Q: The target is a MerR family DNA-binding transcriptional regulator from unclassified Elusimicrobiota, possibly a single domain of it: MGRLYRPVKRTTATPVYTIGAASRLTGIPIWTLRWIERHGLLRPSRTQGRQRLYTDVDLTRLRDVRGLMEQKVNLAGIRVILRLRD

The starting design is a 67-residue minibinder: MSEEEILFQLFKQNPETQKIDREAERRLEEAEASGASYPEIDAIDDEADKAFEKVESEITKAFKAAQ

Structure prediction before any mutation:
């Protein structure tokens, strides 16, 4: 019997996260999340009112970016790696 | 090192960046614990965004002036 990995939904069928929640869940500082967006590494969805909303897919990609930064990959290298995975 | 990477390191190393980050994290955590609405949380994010933007502008201006 294998273990099934699923995200736990909190309030809706498709949870979304504010930048503060994304920061806490990924361990990435808020300034880094802003830098990642501003420099085109990842662009979270926006509501009609311009609110940033991160999805579970976005959090997974952010964890990948964090791992690359921890391995000392520079910003240019991170862009290349992310594009190769798309 | 490209200009982008230099500015990233200058911004990261600036103690005001870390101060704004800790304050924003604290305010967001407290707001969520108290059941704050999405608009209230978004306002805290907006204030932090403005503070970060000001630091980034100051660093960029100082970097350009030193060229």
């Amino acid at each position: 019997m294998g273990r099934l990995y699923r995200p736990v939904k909190r309030t809706t069928a498709t949870p979304v996260y504010t930048i503060g929640a994304a920061s806490r869940l990924t361990g990435i500082p808020i300034w880094t999340l802003r830098w990642i967006e501003r420099h085109g590494l990842l662009r979270p969805s926006r509501t009609q009112g311009r609110q940033r909303l991160y999805t579970d897919v976005d959090l997974t990609r952010l964890r990948d970016v964090r791992g690359l930064m921890e391995q000392k990959v520079n910003l240019a290298g991170i862009r290349v790696i992310l594009r190769l995975r798309d | 090192m490209s200009e982008e990477e230099i500015l990233f390191q200058l911004f990261k190393q600036n103690p005001e960046t870390q101060k704004i980050d800790r304050e924003a994290e604290r305010r967001l955590e407290e707001a969520e614990a108290s059941g704050a609405s999405y608009p209230e949380i978004d306002a805290i994010d907006d204030e932090a965004d403005k503070a970060f933007e000001k630091v980034e502008s100051e660093i960029t201006k100082a970097f350009k002036a030193a060229q």

How does it sit on the target?

A: Every structure and outcome here is a computed prediction, untested by experiment. The binder's Phe8, Phe11 and Lys12 (helix 1), Thr17 and Asp21 (helix 2) and Phe52 (helix 3) gather around target Trp31. On helix 3, Asp49 forms salt bridges with target Arg34 and Arg52, and Glu56 with target Arg34 and Arg38. Each round mutates the running best, initially this design.

Q: How would I41H+D49Q change engagement with the target?

A: It weakens predicted engagement. Binder Ile41 originally rests against target Thr18, and Asp49 pairs with two arginines. Losing that charge may hurt, but the mutant cannot be placed reliably and neither mutation is isolated.

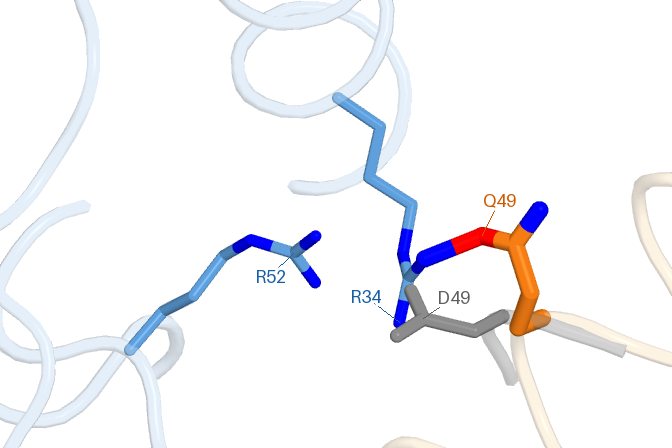
D49Q beside target Arg34 and Arg52, with the old side chain gray, the new one orange and target residues blue. Only one of the repeated predictions is pictured each time, with dashes for its possible hydrogen bonds; only those that persist from model to model count as bonds in the text.

Q: True or false: F8Q+K12G changes binding very little.

A: False; predicted binding deteriorates. The mutations remove the binder's ring against target Trp31 and Trp35 and its lysine against Trp31. Lost packing or glycine's poor helix propensity could be responsible, though the new pose is uncertain.

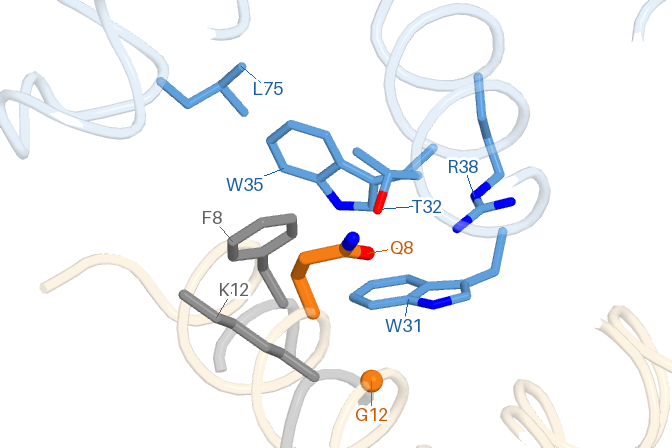
F8Q+K12G with target Trp31, Trp35 and their neighbours.

Q: What consequence does L28M have for binding?

A: Essentially none is predicted, so the starting design stays. Binder Leu28 only grazes the target, whereas methionine reaches target Ile19 and Ile30. Polar contacts shift elsewhere, with no evident net benefit.

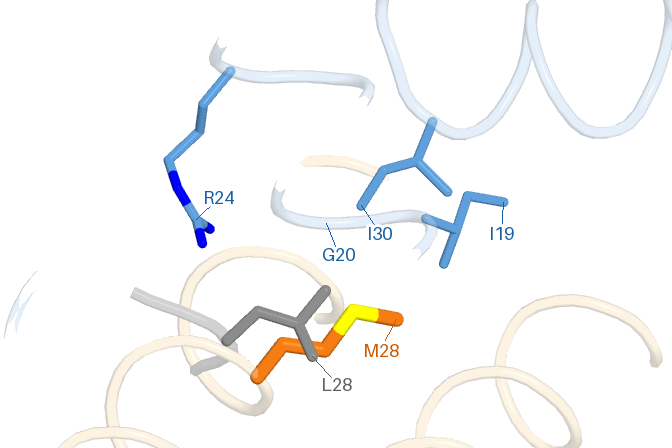
L28M among target Ile19, Gly20, Arg24 and Ile30.

Q: Could E5D+D42Q cost the binder some grip?

A: No, the modelled grip tightens, and this becomes the running best. Where Glu5 makes little contact, binder Asp5 meets target Asn74 and hydrogen-bonds to the Leu75 backbone. Binder position 42 eases away from target Gln51, while binder Tyr38 settles against it. The new hydrogen bond may help, but the credit cannot be divided.

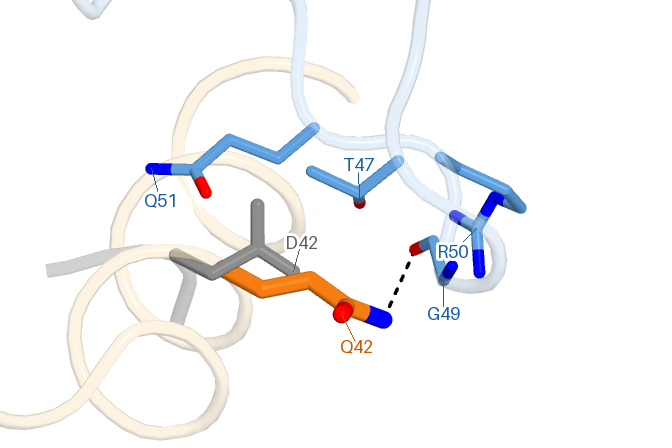
D42Q near target Thr47, Gly49, Arg50 and Gln51.

Q: How would F8Y+E56R change engagement?

A: It greatly weakens predicted engagement. Binder Tyr8 keeps phenylalanine's contacts with target Trp31, Trp35 and Met69. Binder Arg56, however, replaces a salt bridge to target Arg38 with a nearby positive charge, making repulsion the likelier cause.

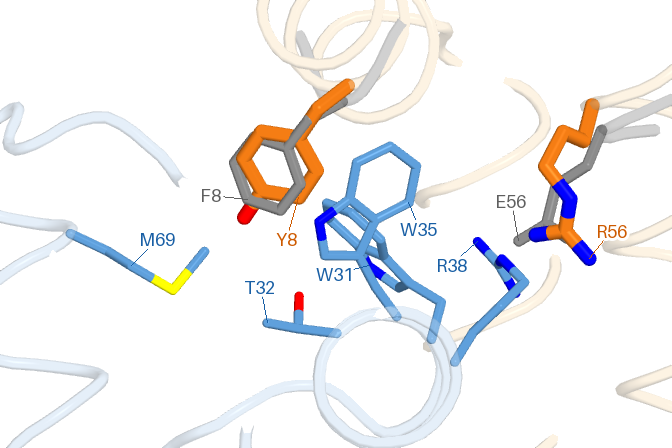
F8Y+E56R with target Trp31, Trp35, Arg38 and Met69.

Q: True or false: compared with the running best, E29D changes binding very little.

A: False; computed binding worsens. Binder Glu29 scarcely reaches target Arg24, while aspartate forms a salt bridge with it. Binder Asp21 loses its packing against target Pro29, but the contacts do not clearly explain the decline.

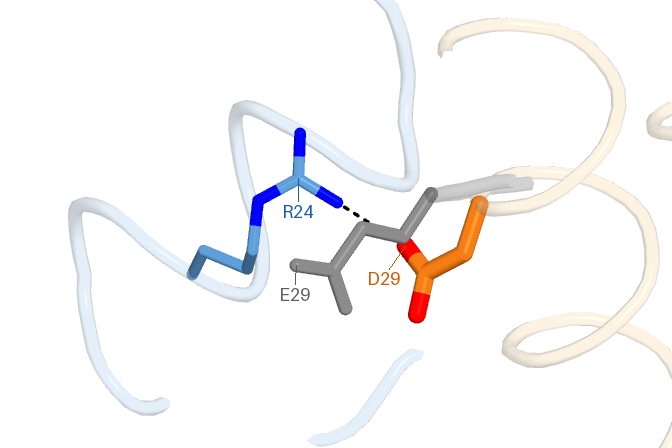
E29D beside target Arg24.

Q: What does T17I do to binding?

A: Predicted binding becomes stronger, and the mutation is kept. Both side chains touch target Trp31, but nonpolar isoleucine probably suits the indole ring better, and it also favors helices more. Elsewhere, binder Gln42 gains a hydrogen bond to the target's Gln51 backbone, and binder Lys12 leaves Trp31.

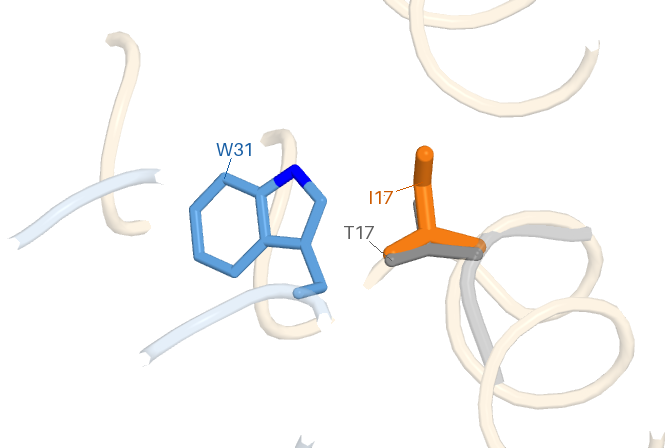
T17I beside target Trp31.

Q: Could L28F+D45E loosen the grip?

A: No, the predicted grip tightens, and both mutations carry forward. Binder Phe28 extends leucine's contact with target Gly20 to Ile19 and Ile30. Binder Glu45 keeps the salt bridge to target Arg52, adds a hydrogen bond to its backbone and lies against target Ile19 and Gln51. Greater reach plausibly helps at either position.

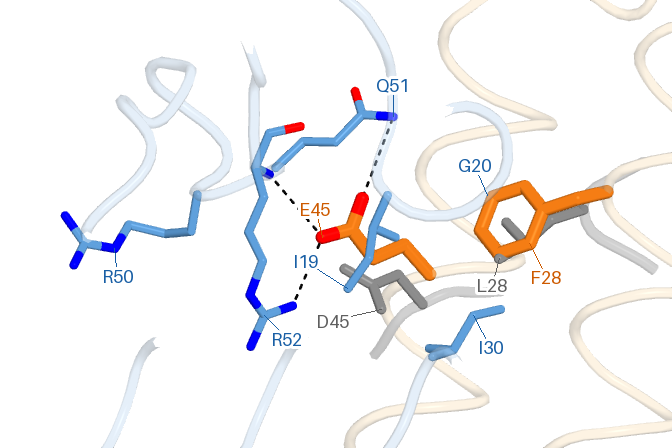
L28F+D45E with target Ile19, Gly20, Ile30, Gln51 and Arg52.

Q: How would D21Y change engagement?

A: It weakens modelled engagement. Binder Asp21 hydrogen-bonds to the backbone of target Ile30 and Trp31, at the start of a helix, where a carboxylate is well suited. Tyrosine touches target Pro29 and Trp31 but loses those bonds, probably a poor exchange.

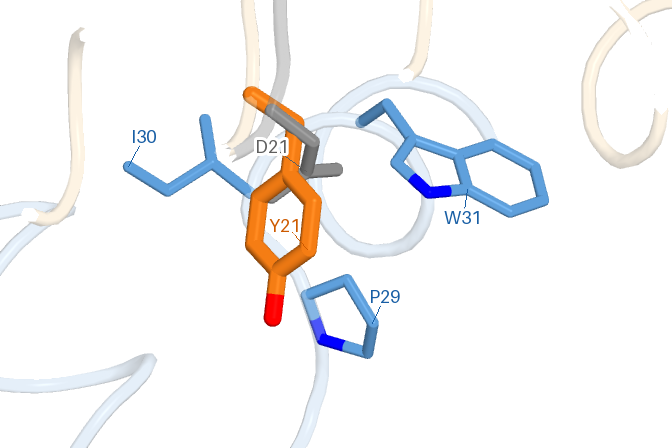
D21Y with target Pro29, Ile30 and Trp31.

Q: True or false: E25D+E56V makes little difference.

A: False; predicted binding deteriorates sharply. The binder's shorter Asp25 largely loses contact with target Ile30. Binder Val56 gives up salt bridges to target Arg34 and Arg38 and a hydrogen bond to Trp31. Both large setbacks so far remove Glu56, suggesting that its charge matters, though each includes another mutation.

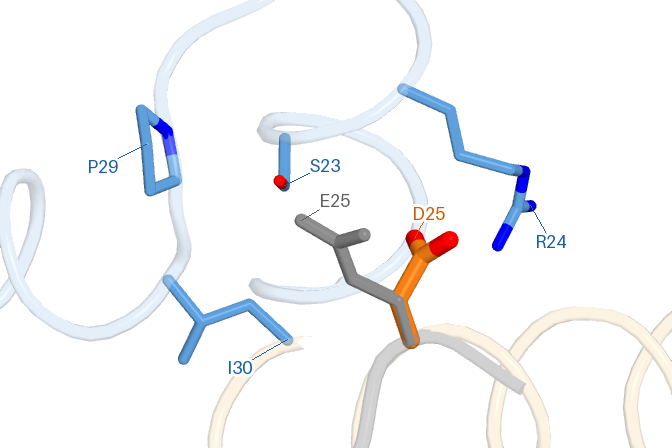
E25D near target Ser23, Arg24, Pro29 and Ile30.

Q: What consequence does L7F+F8Y have?

A: Binding is expected to stay about the same, so neither is kept. Binder position 7 makes no lasting contact either way, and Tyr8 covers target Trp31 and Trp35 as phenylalanine does. This tolerance further implicates E56R in the earlier pairing.

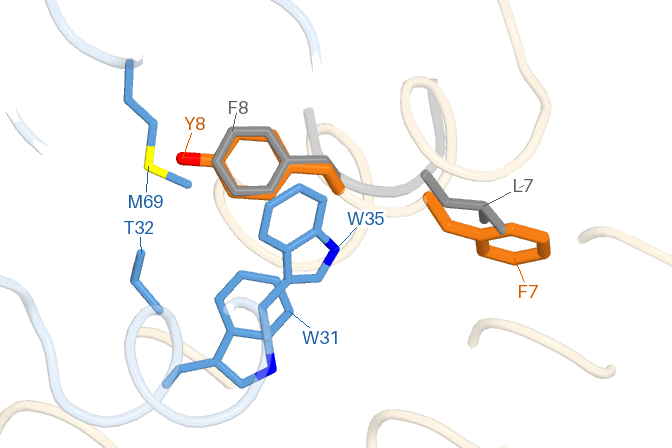
L7F+F8Y with target Trp31, Thr32, Trp35 and Met69.

Q: Could Y38R cost some grip?

A: No, the computed grip stays much as before, and the running best stands. Binder Tyr38 leans on target Thr47 and Gln51 and hydrogen-bonds to the latter, while arginine merely brushes them. Those tyrosine contacts seem dispensable.

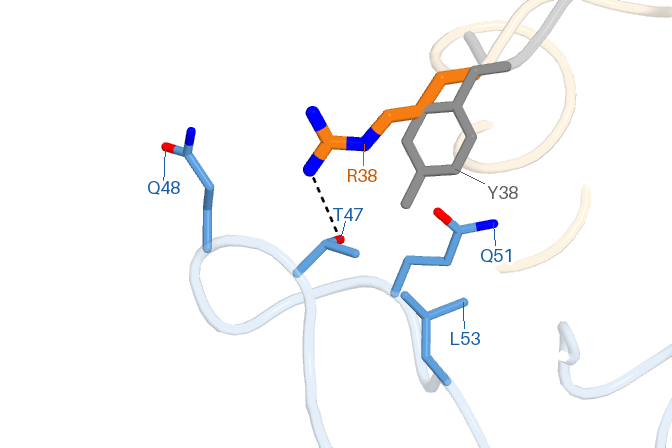
Y38R near target Thr47, Gln48, Gln51 and Leu53.

Q: How would Y38Q+F52L change engagement?

A: It strengthens predicted engagement, giving a new running best. Binder Gln38 retains the hydrogen bond to target Gln51, and binder Leu52 keeps target Trp31 and Arg34 but releases Ile30. On helix 1, Leu7, Phe8 and Lys12 gain contacts with target Trp35, Thr32 and Trp31, respectively. Smaller side chains may let the binder settle differently, though either mutation could be responsible.

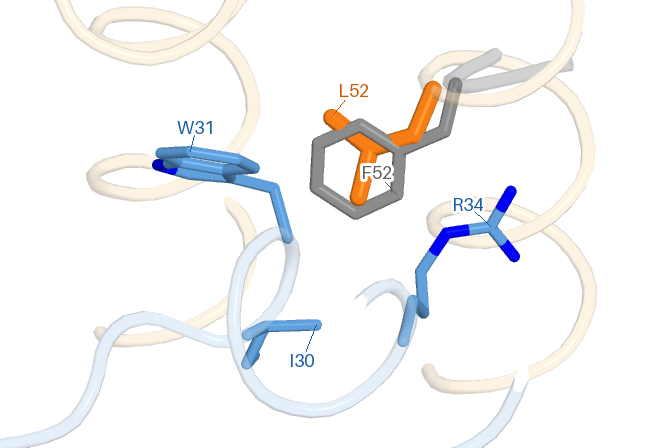
F52L with target Ile30, Trp31 and Arg34.

Q: True or false: F8Y+E32K changes binding very little.

A: True in the prediction, and neither is kept. Binder Tyr8 loses target Thr32 but holds both tryptophans and Met69. Binder Glu32 has no stable contact by now, and lysine there approaches target Arg24 without evident penalty, perhaps because water screens the like charges.

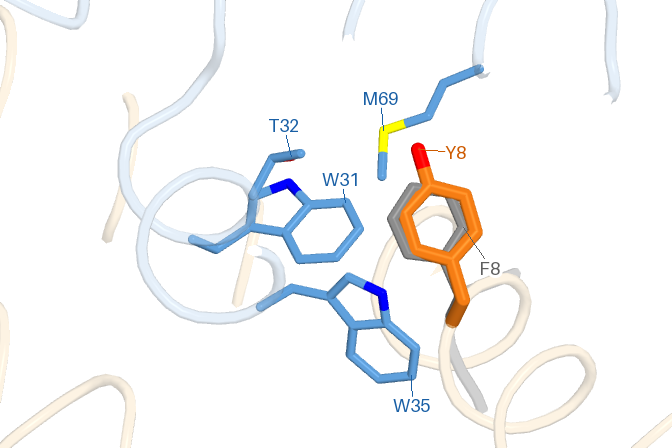
F8Y with target Trp31, Thr32, Trp35 and Met69.

Q: What consequence does Q42L have?

A: Predicted binding is practically unchanged, so binder Gln42 stays. Leucine trades a hydrogen bond to the target's Gly49 backbone for packing against target Gln51, apparently an even exchange.

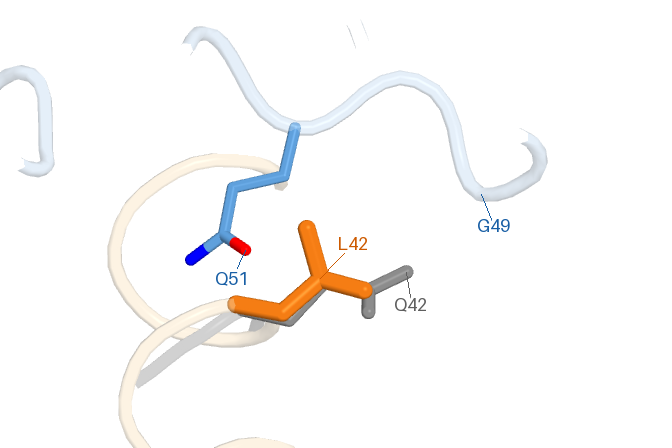
Q42L beside target Gly49 and Gln51.

Q: Could F8L cost the binder some grip?

A: No, the modelled grip is about the same, and binder Phe8 stays. Leucine loses target Thr32 but still meets Trp31, Trp35 and Met69, suggesting that hydrophobic bulk matters more here than an aromatic ring.

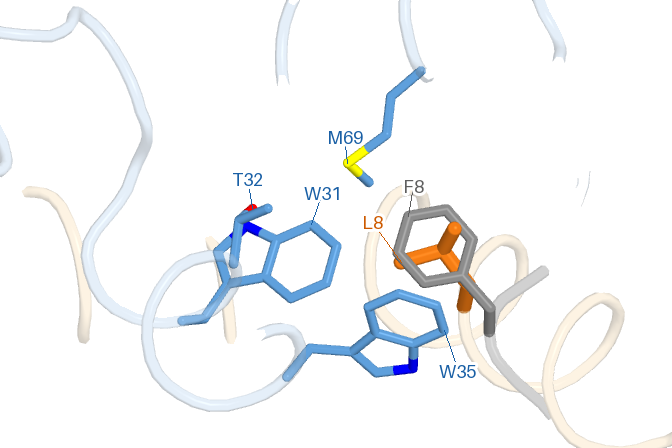
F8L with target Trp31, Thr32, Trp35 and Met69.

Q: How would E25D+D49L change engagement?

A: It weakens predicted engagement. Binder Asp25 loses glutamate's hydrogen bond to target Ser23 and most of its contact with Ile30. Binder Leu49 cannot form the salt bridges to target Arg34 and Arg52. Lost reach, lost charge or both could explain it.

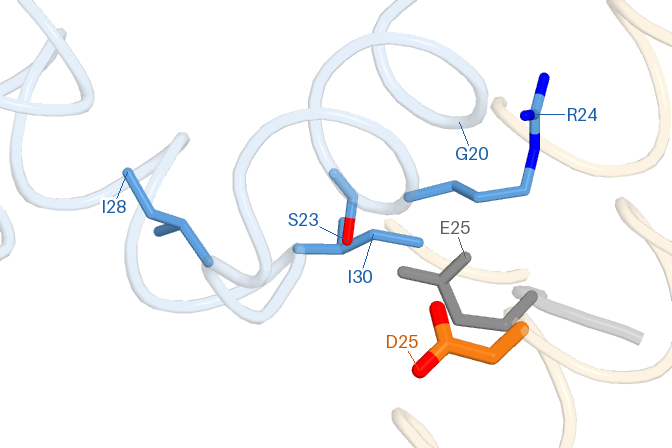
E25D among target Gly20, Ser23, Arg24, Ile28 and Ile30.

Q: Which design comes out best overall?

A: The one carrying E5D+T17I+L28F+Y38Q+D42Q+D45E+F52L, which is predicted to bind far better than the start, with a confidently modelled interface: MSEEDILFQLFKQNPEIQKIDREAERRFEEAEASGASQPEIQAIEDEADKALEKVESEITKAFKAAQ

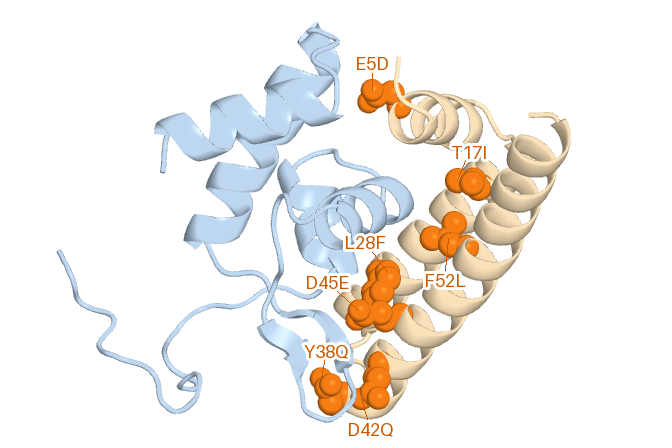
The final complex, with the target pale blue, the binder pale orange and side chains that differ from the start as orange spheres.

Q: What does this target want from a binder?

A: The predictions favor hydrophobic cover over target Trp31 and Trp35, supplied by binder Phe8, Phe11, Ile17 and Leu52, with leucine or tyrosine tolerated at position 8. They also favor binder Phe28 against target Ile19 and Ile30, together with Glu45 reaching target Arg52.

Acidic side chains supply much of the rest. Binder Asp21 and Asp5 hydrogen-bond to the target backbone, Glu25 reaches target Ser23, and Asp49 and Glu56 engage target Arg34, Arg38 and Arg52. Binder positions 38 and 42 are more forgiving.

The predictions argue against tyrosine at binder position 21 and aspartate at 29. From paired mutations only, they also discourage stripping the packing at 8 and 12, shortening Glu25, and removing the negative charge at 49 or, above all, 56.